Shaping a minibinder for an IraD/Gp25-like domain

The binder covers a mostly nonpolar surface of an IraD/Gp25-like domain-containing protein from Pseudomonadota. The site comprises one face of a helix, bearing alanines, a leucine, a methionine and a tyrosine, together with a neighbouring strand.

Target sequence: MMYLGMNRQTGRSLTDLDHVRQSVSDILLTPVGSRLERRTYGSLLPELIDWPQNAALRLQIMAATYTAISRWEPRINLTAITITTQQDGKMTVNISGHYQQSAGGFSLSIPVR

Starting binder, 63 residues with three helices: PSVRDELDEFLDYIEKYGKDPGLYNITENFADEYFAEYPSDDDDGDLTPQDLRTFGETIKGAA

Structure prediction before any mutation:
Amino acid sequence: MMYLGMNRQTGRSLTDLDHVRQSVSDILLTPVGSRLERRTYGSLLPELIDWPQNAALRLQIMAATYTAISRWEPRINLTAITITTQQDGKMTVNISGHYQQSAGGFSLSIPVR
Amino acid sequence: PSVRDELDEFLDYIEKYGKDPGLYNITENFADEYFAEYPSDDDDGDLTPQDLRTFGETIKGAA
Repeated sequence: MMYLGMNRQTGRSLTDLDHVRQSVSDILLTPVGSRLERRTYGSLLPELIDWPQNAALRLQIMAATYTAISRWEPRINLTAITITTQQDGKMTVNISGHYQQSAGGFSLSIPVR
Repeated sequence: PSVRDELDEFLDYIEKYGKDPGLYNITENFADEYFAEYPSDDDDGDLTPQDLRTFGETIKGAA
């Protein structure tokens, strides 16, 4: 970018943020072992979401989220991971942190069930 | 050792040896949330000290 000719400058940060959000969602929702060329890519999160919801499960989800993002999306540093469950059984993983190339905060809510 | 003792020890480890202050904040928020929900040791909580040790090992391997 720009907006064309000389500068398709997509604001670098807008494009980067979109790619990071897509990347984080893809990492967390891709079961480990499901990619033929990169079998370690992804997270254990899809395997966890069918289990009973208790504090041990929430801790396991936090660990899976932190480790997968730390491994596969190094452009962000996480500062918060919370899990919201609703009475209808919906579960959302909320993450917050910093984008390493800028001072701006980063937040994303990922529906996982 | 209790679940609180294990969490406190892990938080001390992160603060002393960790290089990721975000991990401290993530872990502390979980601890605060858990003990707000289970303020006494009356068996309503479902965490065990082993759950915390497993969590710590998983996280140390990633960090």

All structures and outcomes here are computed, and none has been checked by experiment. Each round makes two mutations in the binder, working from the best design so far.

Round 1 changes Asp20 to Asn and Thr58 to Ile, and the predicted affinity comes out behind that of the start. Binder Asp20, in a loop, hydrogen bonds to target Tyr66, while Thr58, on the binder's third helix, grazes target Ala63 and Thr67. The variant cannot be placed reliably, so its contacts offer no explanation. The starting design is kept.

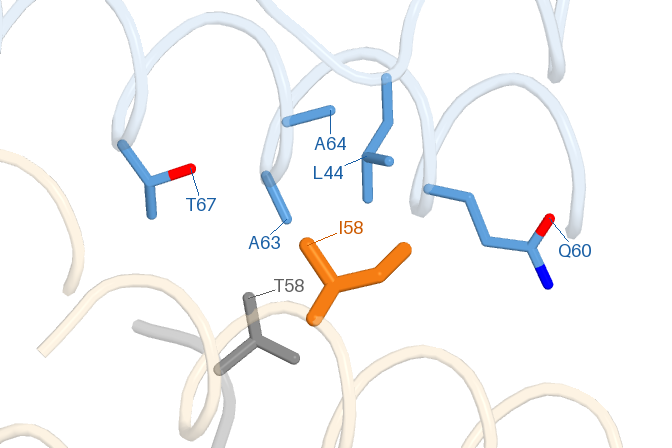
Thr58 to Ile near target Ala63 and Thr67, with the old side chain gray, the new one orange and target residues blue. In every panel, a dashed line is a polar contact in that particular model; some don't hold up in repeat predictions, and the text doesn't count them.

In round 2, with Ile26 to Met and Phe30 to Glu, affinity is expected to fall sharply. Both sit on the binder's second helix, where Ile26 lies along the target strand from Leu78 to Ile81 and Phe30 covers target Leu59 and Met62. No dependable pose emerges. Burying a charged glutamate against nonpolar side chains is probably costly, though the methionine may contribute. Neither is retained.

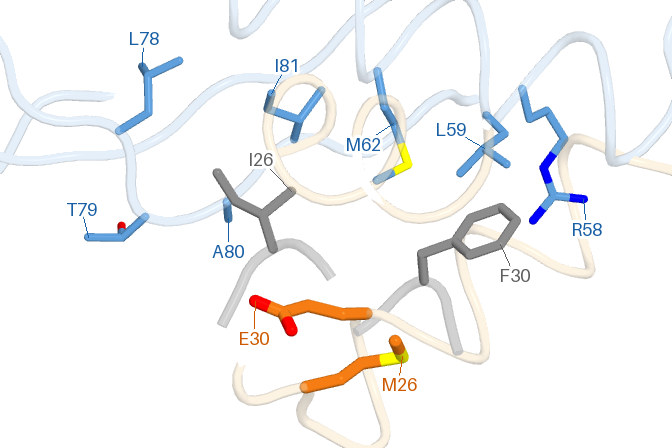
Ile26 to Met and Phe30 to Glu, laid onto the earlier pose beside target Leu59, Met62 and Leu78 to Ile81.

Should Gly22 go to Tyr and Phe30 to Leu, as in round 3, predicted recognition of the target deteriorates greatly. Binder Gly22 only brushes target Leu78 and Thr79, and the variant's placement is uncertain. A tyrosine might crowd that strand, or leucine might cover target Leu59 and Met62 less well than a flat ring does. The pair is dropped.

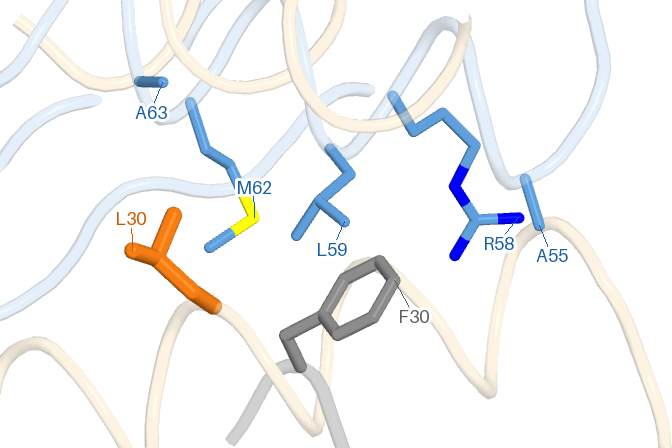
Phe30 to Leu, laid onto the earlier pose near target Arg58, Leu59 and Met62.

Swapped in during round 4, Asp20 to Asn and Leu52 to Val boost modelled binding. Binder Asn20 keeps the hydrogen bond to target Tyr66 while shedding a charge, and Val52, like the leucine it replaces, only skims target Leu59. These contacts do not explain the gain, but the result points to Ile58 as the likelier liability in round 1. Both mutations are carried forward.

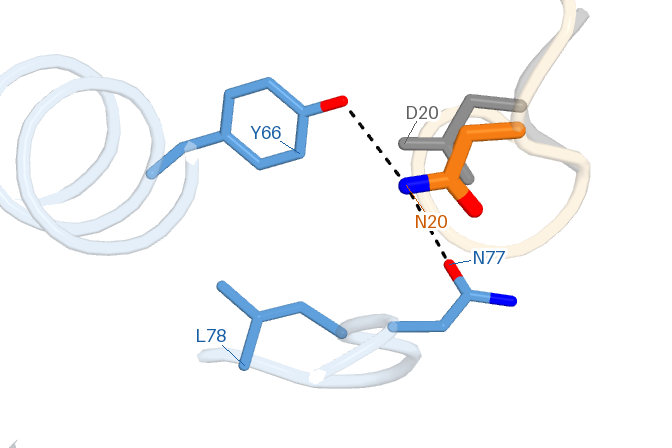
Asp20 to Asn beside target Tyr66, Asn77 and Leu78.

Round 5 brings Leu7 to Phe and Glu28 to Lys, and computed affinity comes out ahead of the best design so far. Leu7, on the binder's first helix, has no steady contact, whereas the larger phenylalanine reaches target Leu59. Binder position 28 makes no lasting contact with either charge. Elsewhere, binder Ile26, Phe30 and Asp46 gain packing against target Met62, Arg58 and Ala55, respectively. A broader nonpolar interface plausibly helps, although the two mutations cannot be separated. Both are kept.

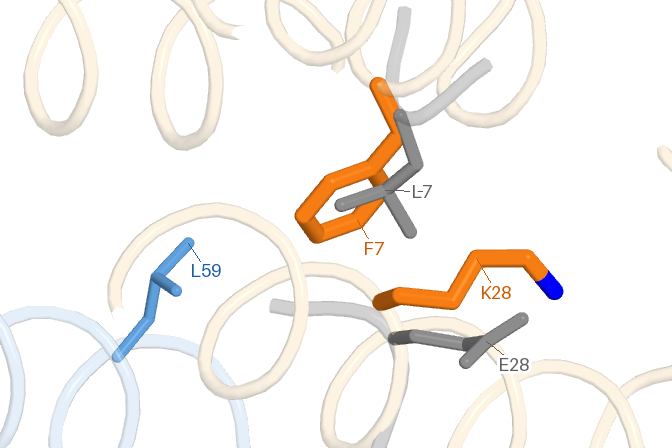
Leu7 to Phe and Glu28 to Lys, with target Leu59.

With Phe55 to Met and Ala62 to Gln in round 6, affinity is predicted to stay about level. On the binder's third helix, Met55 covers target Leu59, Met62 and Ala63 as the phenylalanine does, suggesting that a long, flexible nonpolar chain can serve here. Binder Gln62 gives up alanine's contact with target Thr67. Binder Asn20 gains packing on target Tyr66, while binder Phe30 and Asp46 lose theirs on target Met62 and Ala55. The pair is not adopted.

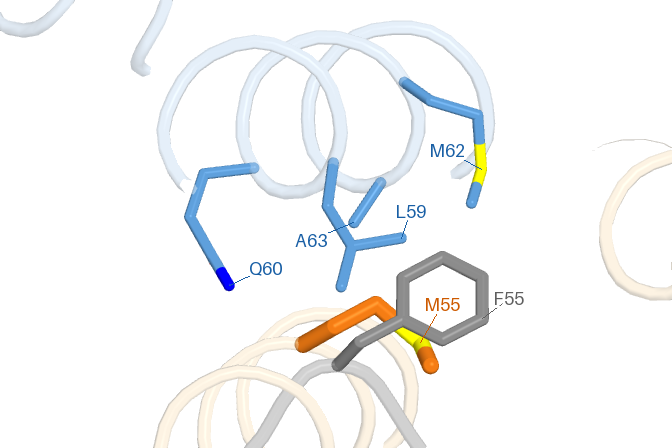
Phe55 to Met beside target Leu59, Met62 and Ala63.

When round 7 changes Leu23 to Tyr and Leu47 to Asp, modelled recognition becomes far poorer. Beforehand, binder Leu23 rests on target Tyr66, and binder Leu47, in a loop, on target Ala55 and Ala56. Afterwards the binder sits differently. Its Asp47 has no stable partner, and its Tyr23 meets target Val32, Leu44, Thr67 and Arg71, hydrogen bonding to target Trp72 and the Gly42 backbone. These new contacts apparently cannot replace the original nonpolar ones, and the variant is set aside.

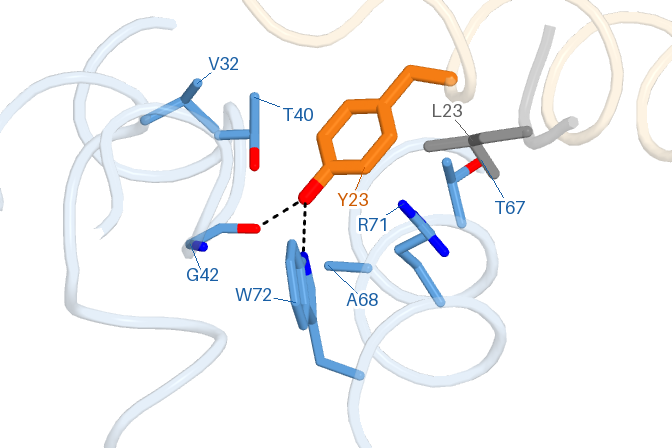
Leu23 to Tyr near target Val32, Gly42, Arg71 and Trp72, with the old binder laid onto the new pose.

Introduced in round 8, Val52 to Leu and Phe55 to Val severely impair predicted binding. No trustworthy pose remains. Leu52 merely restores the binder's starting residue, so suspicion falls mainly on Val55, which is probably too short to span target Leu59, Met62 and Ala63. Both are discarded.

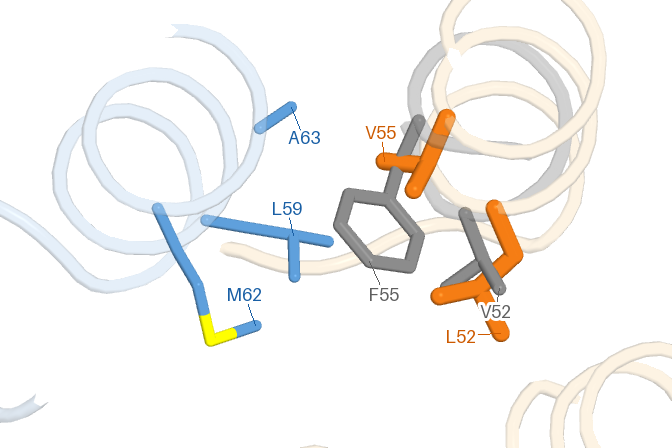
Phe55 to Val and Val52 to Leu, laid onto the earlier pose beside target Leu59, Met62 and Ala63.

The round 9 variant, Tyr13 to Trp with Ala63 to Gln, comes out ahead of the best design so far in predicted affinity. Neither binder position, one in the first helix and one at the chain's end, touches the target steadily before or after, and binder Thr58 loses its packing against target Ala63. The contacts leave this gain unexplained. Both mutations go forward.

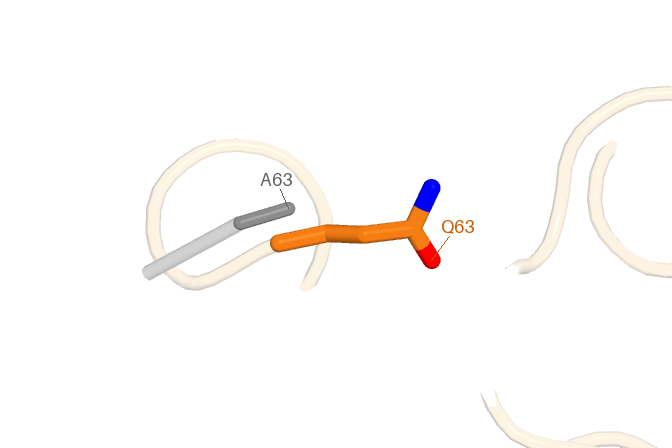
Binder Ala63 to Gln, with no target residue close enough to draw.

Given Leu23 to Val and Asp51 to Phe in round 10, affinity is expected to drop steeply. The variant has no reliable placement. Valine may fall short of target Tyr66, while a bulky ring at binder position 51, where aspartate lightly touches target Ala56 and Leu59, may crowd the target helix. Neither is kept.

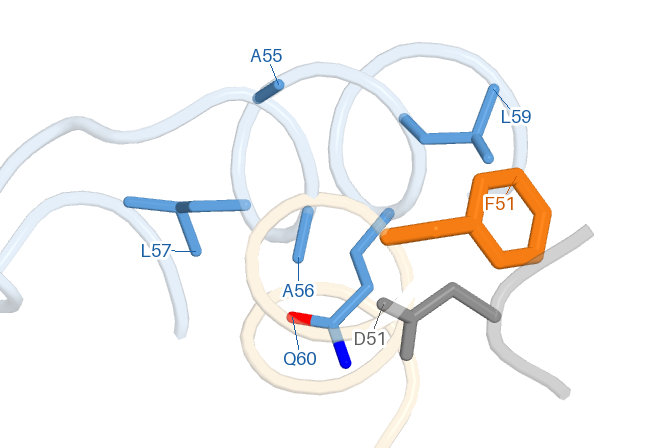
Asp51 to Phe, laid onto the earlier pose near target Ala56, Leu59 and Gln60.

Should Phe30 go to His and Asp51 to Glu, as in round 11, computed recognition deteriorates. Binder His30 retains target Met62 and hydrogen bonds to the backbone of target Ile81, but loses target Arg58 and Leu59. Binder Glu51 now leans on target Ala56. The added contacts seem not to repay the lost packing, and the pair is dropped.

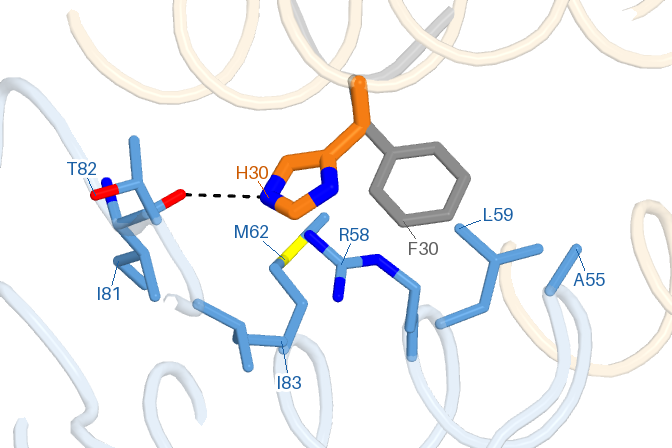
Phe30 to His among target Arg58, Leu59, Met62 and Ile81.

Placed in the best design so far in round 12, Leu23 to Phe and Phe55 to Trp greatly weaken modelled binding. Binder Phe23 still meets target Tyr66, and binder Trp55 still covers target Leu59, Met62 and Ala63, adding a hydrogen bond to the Leu59 backbone. However, binder Asn20 loses its hydrogen bond to target Tyr66. The larger rings may disturb the fit, though the contacts hardly account for so large a loss. Both are rejected.

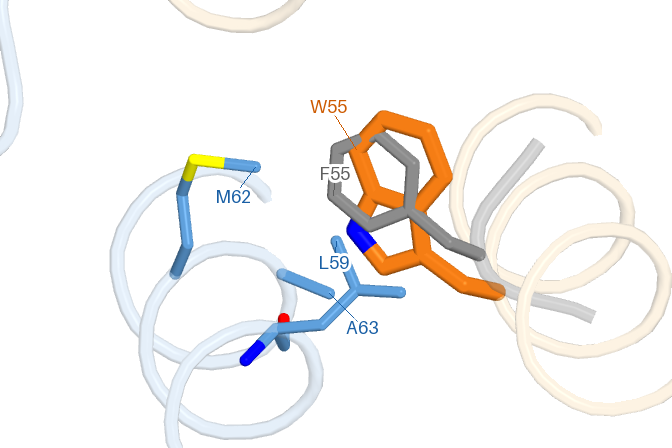
Phe55 to Trp beside target Leu59, Met62 and Ala63.

In round 13, the predicted affinity of Asp43 to Glu with Gly61 to Ala comes out roughly even with the best design so far. Neither binder position, in a loop and the third helix respectively, engages the target steadily in either form, which fits the neutral result. They are not carried forward.

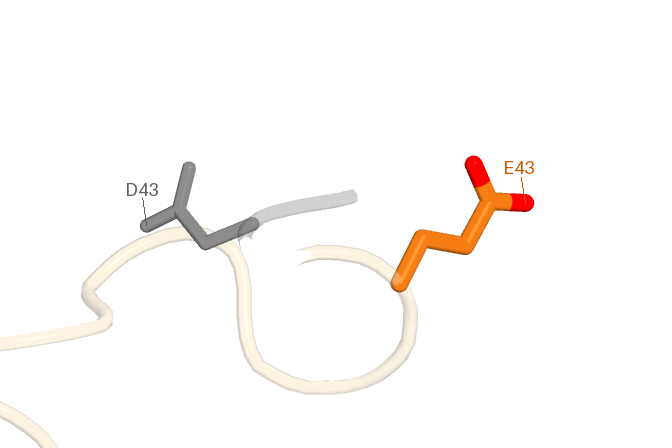
Asp43 to Glu, with the old binder laid onto the new pose and no target residue near enough to draw.

After Asp42 to Tyr and Ile59 to Leu in round 14, affinity is expected to change little. Binder loop position 42 finds no steady partner either way. Binder Leu59 lies against target Ala63 and Tyr66 like the similarly sized isoleucine, although binder Ile26 loses touch with target Met62. The best design so far stands.

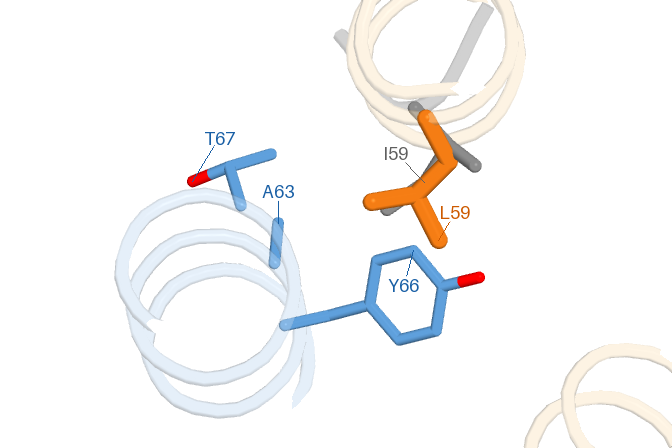
Binder Ile59 to Leu beside target Ala63, Tyr66 and Thr67.

If Leu23 goes to Thr and Phe55 to Ala, as in round 15, predicted recognition suffers badly. No convincing pose is found. Both mutations remove nonpolar bulk, probably uncovering target Tyr66 and the patch formed by target Leu59, Met62 and Ala63. Neither is retained.

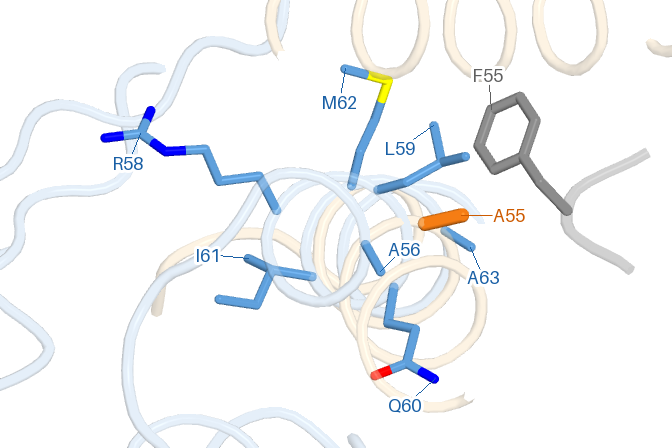
Phe55 to Ala, laid onto the earlier pose near target Leu59, Met62 and Ala63.

Swapped in for round 16, Leu23 to Glu and Phe30 to Pro heavily impair computed binding. The pose is again uncertain. Glutamate would put a charge where leucine meets target Tyr66, while proline removes the ring covering target Arg58, Leu59 and Met62 and may distort the binder's second helix. Both are discarded.

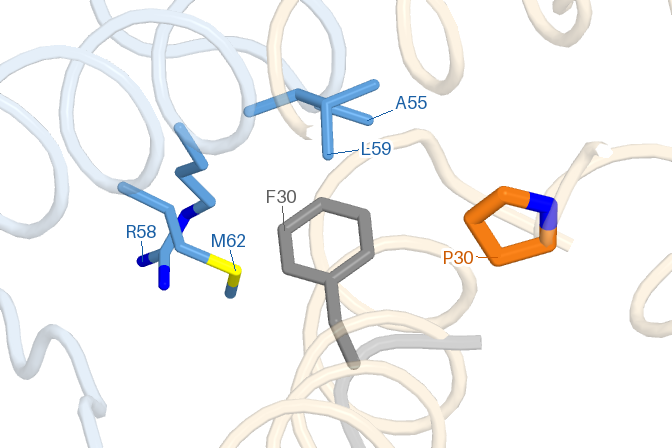
Phe30 to Pro, laid onto the earlier pose near target Arg58, Leu59 and Met62.

The best design overall comes from round 9 and carries Leu7 to Phe, Tyr13 to Trp, Asp20 to Asn, Glu28 to Lys, Leu52 to Val and Ala63 to Gln. It is predicted to bind far better than the start, with a confidently modelled interface.

Final sequence: PSVRDEFDEFLDWIEKYGKNPGLYNITKNFADEYFAEYPSDDDDGDLTPQDVRTFGETIKGAQ

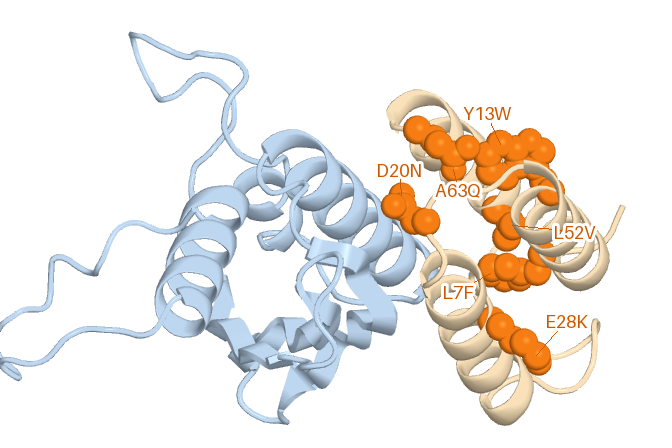
The whole final complex, with the target pale blue, the binder pale orange and side chains that differ from the start as orange spheres.

Against this target, the predictions favor well-fitted nonpolar cover for Leu59, Met62 and Ala63 on its helix. The binder supplies this with phenylalanines at positions 7, 30 and 55, and methionine appears acceptable at 55. Around target Tyr66, they favor binder Leu23, a hydrogen bond from Asn20, and isoleucine or leucine at 59. Binder Ile26 covers the target strand, binder Tyr34, Asp46 and Leu47 gather around target Ala55, and binder Ala62 meets target Thr67.

Because the mutations come in pairs, blame for any single one is tentative. Even so, the predictions argue against charge at binder positions 23, 30 and 47, against replacing Phe30, against smaller or aromatic residues at 23, and against either a short side chain or tryptophan at 55. At these central positions, size and shape appear to matter as well as nonpolar character.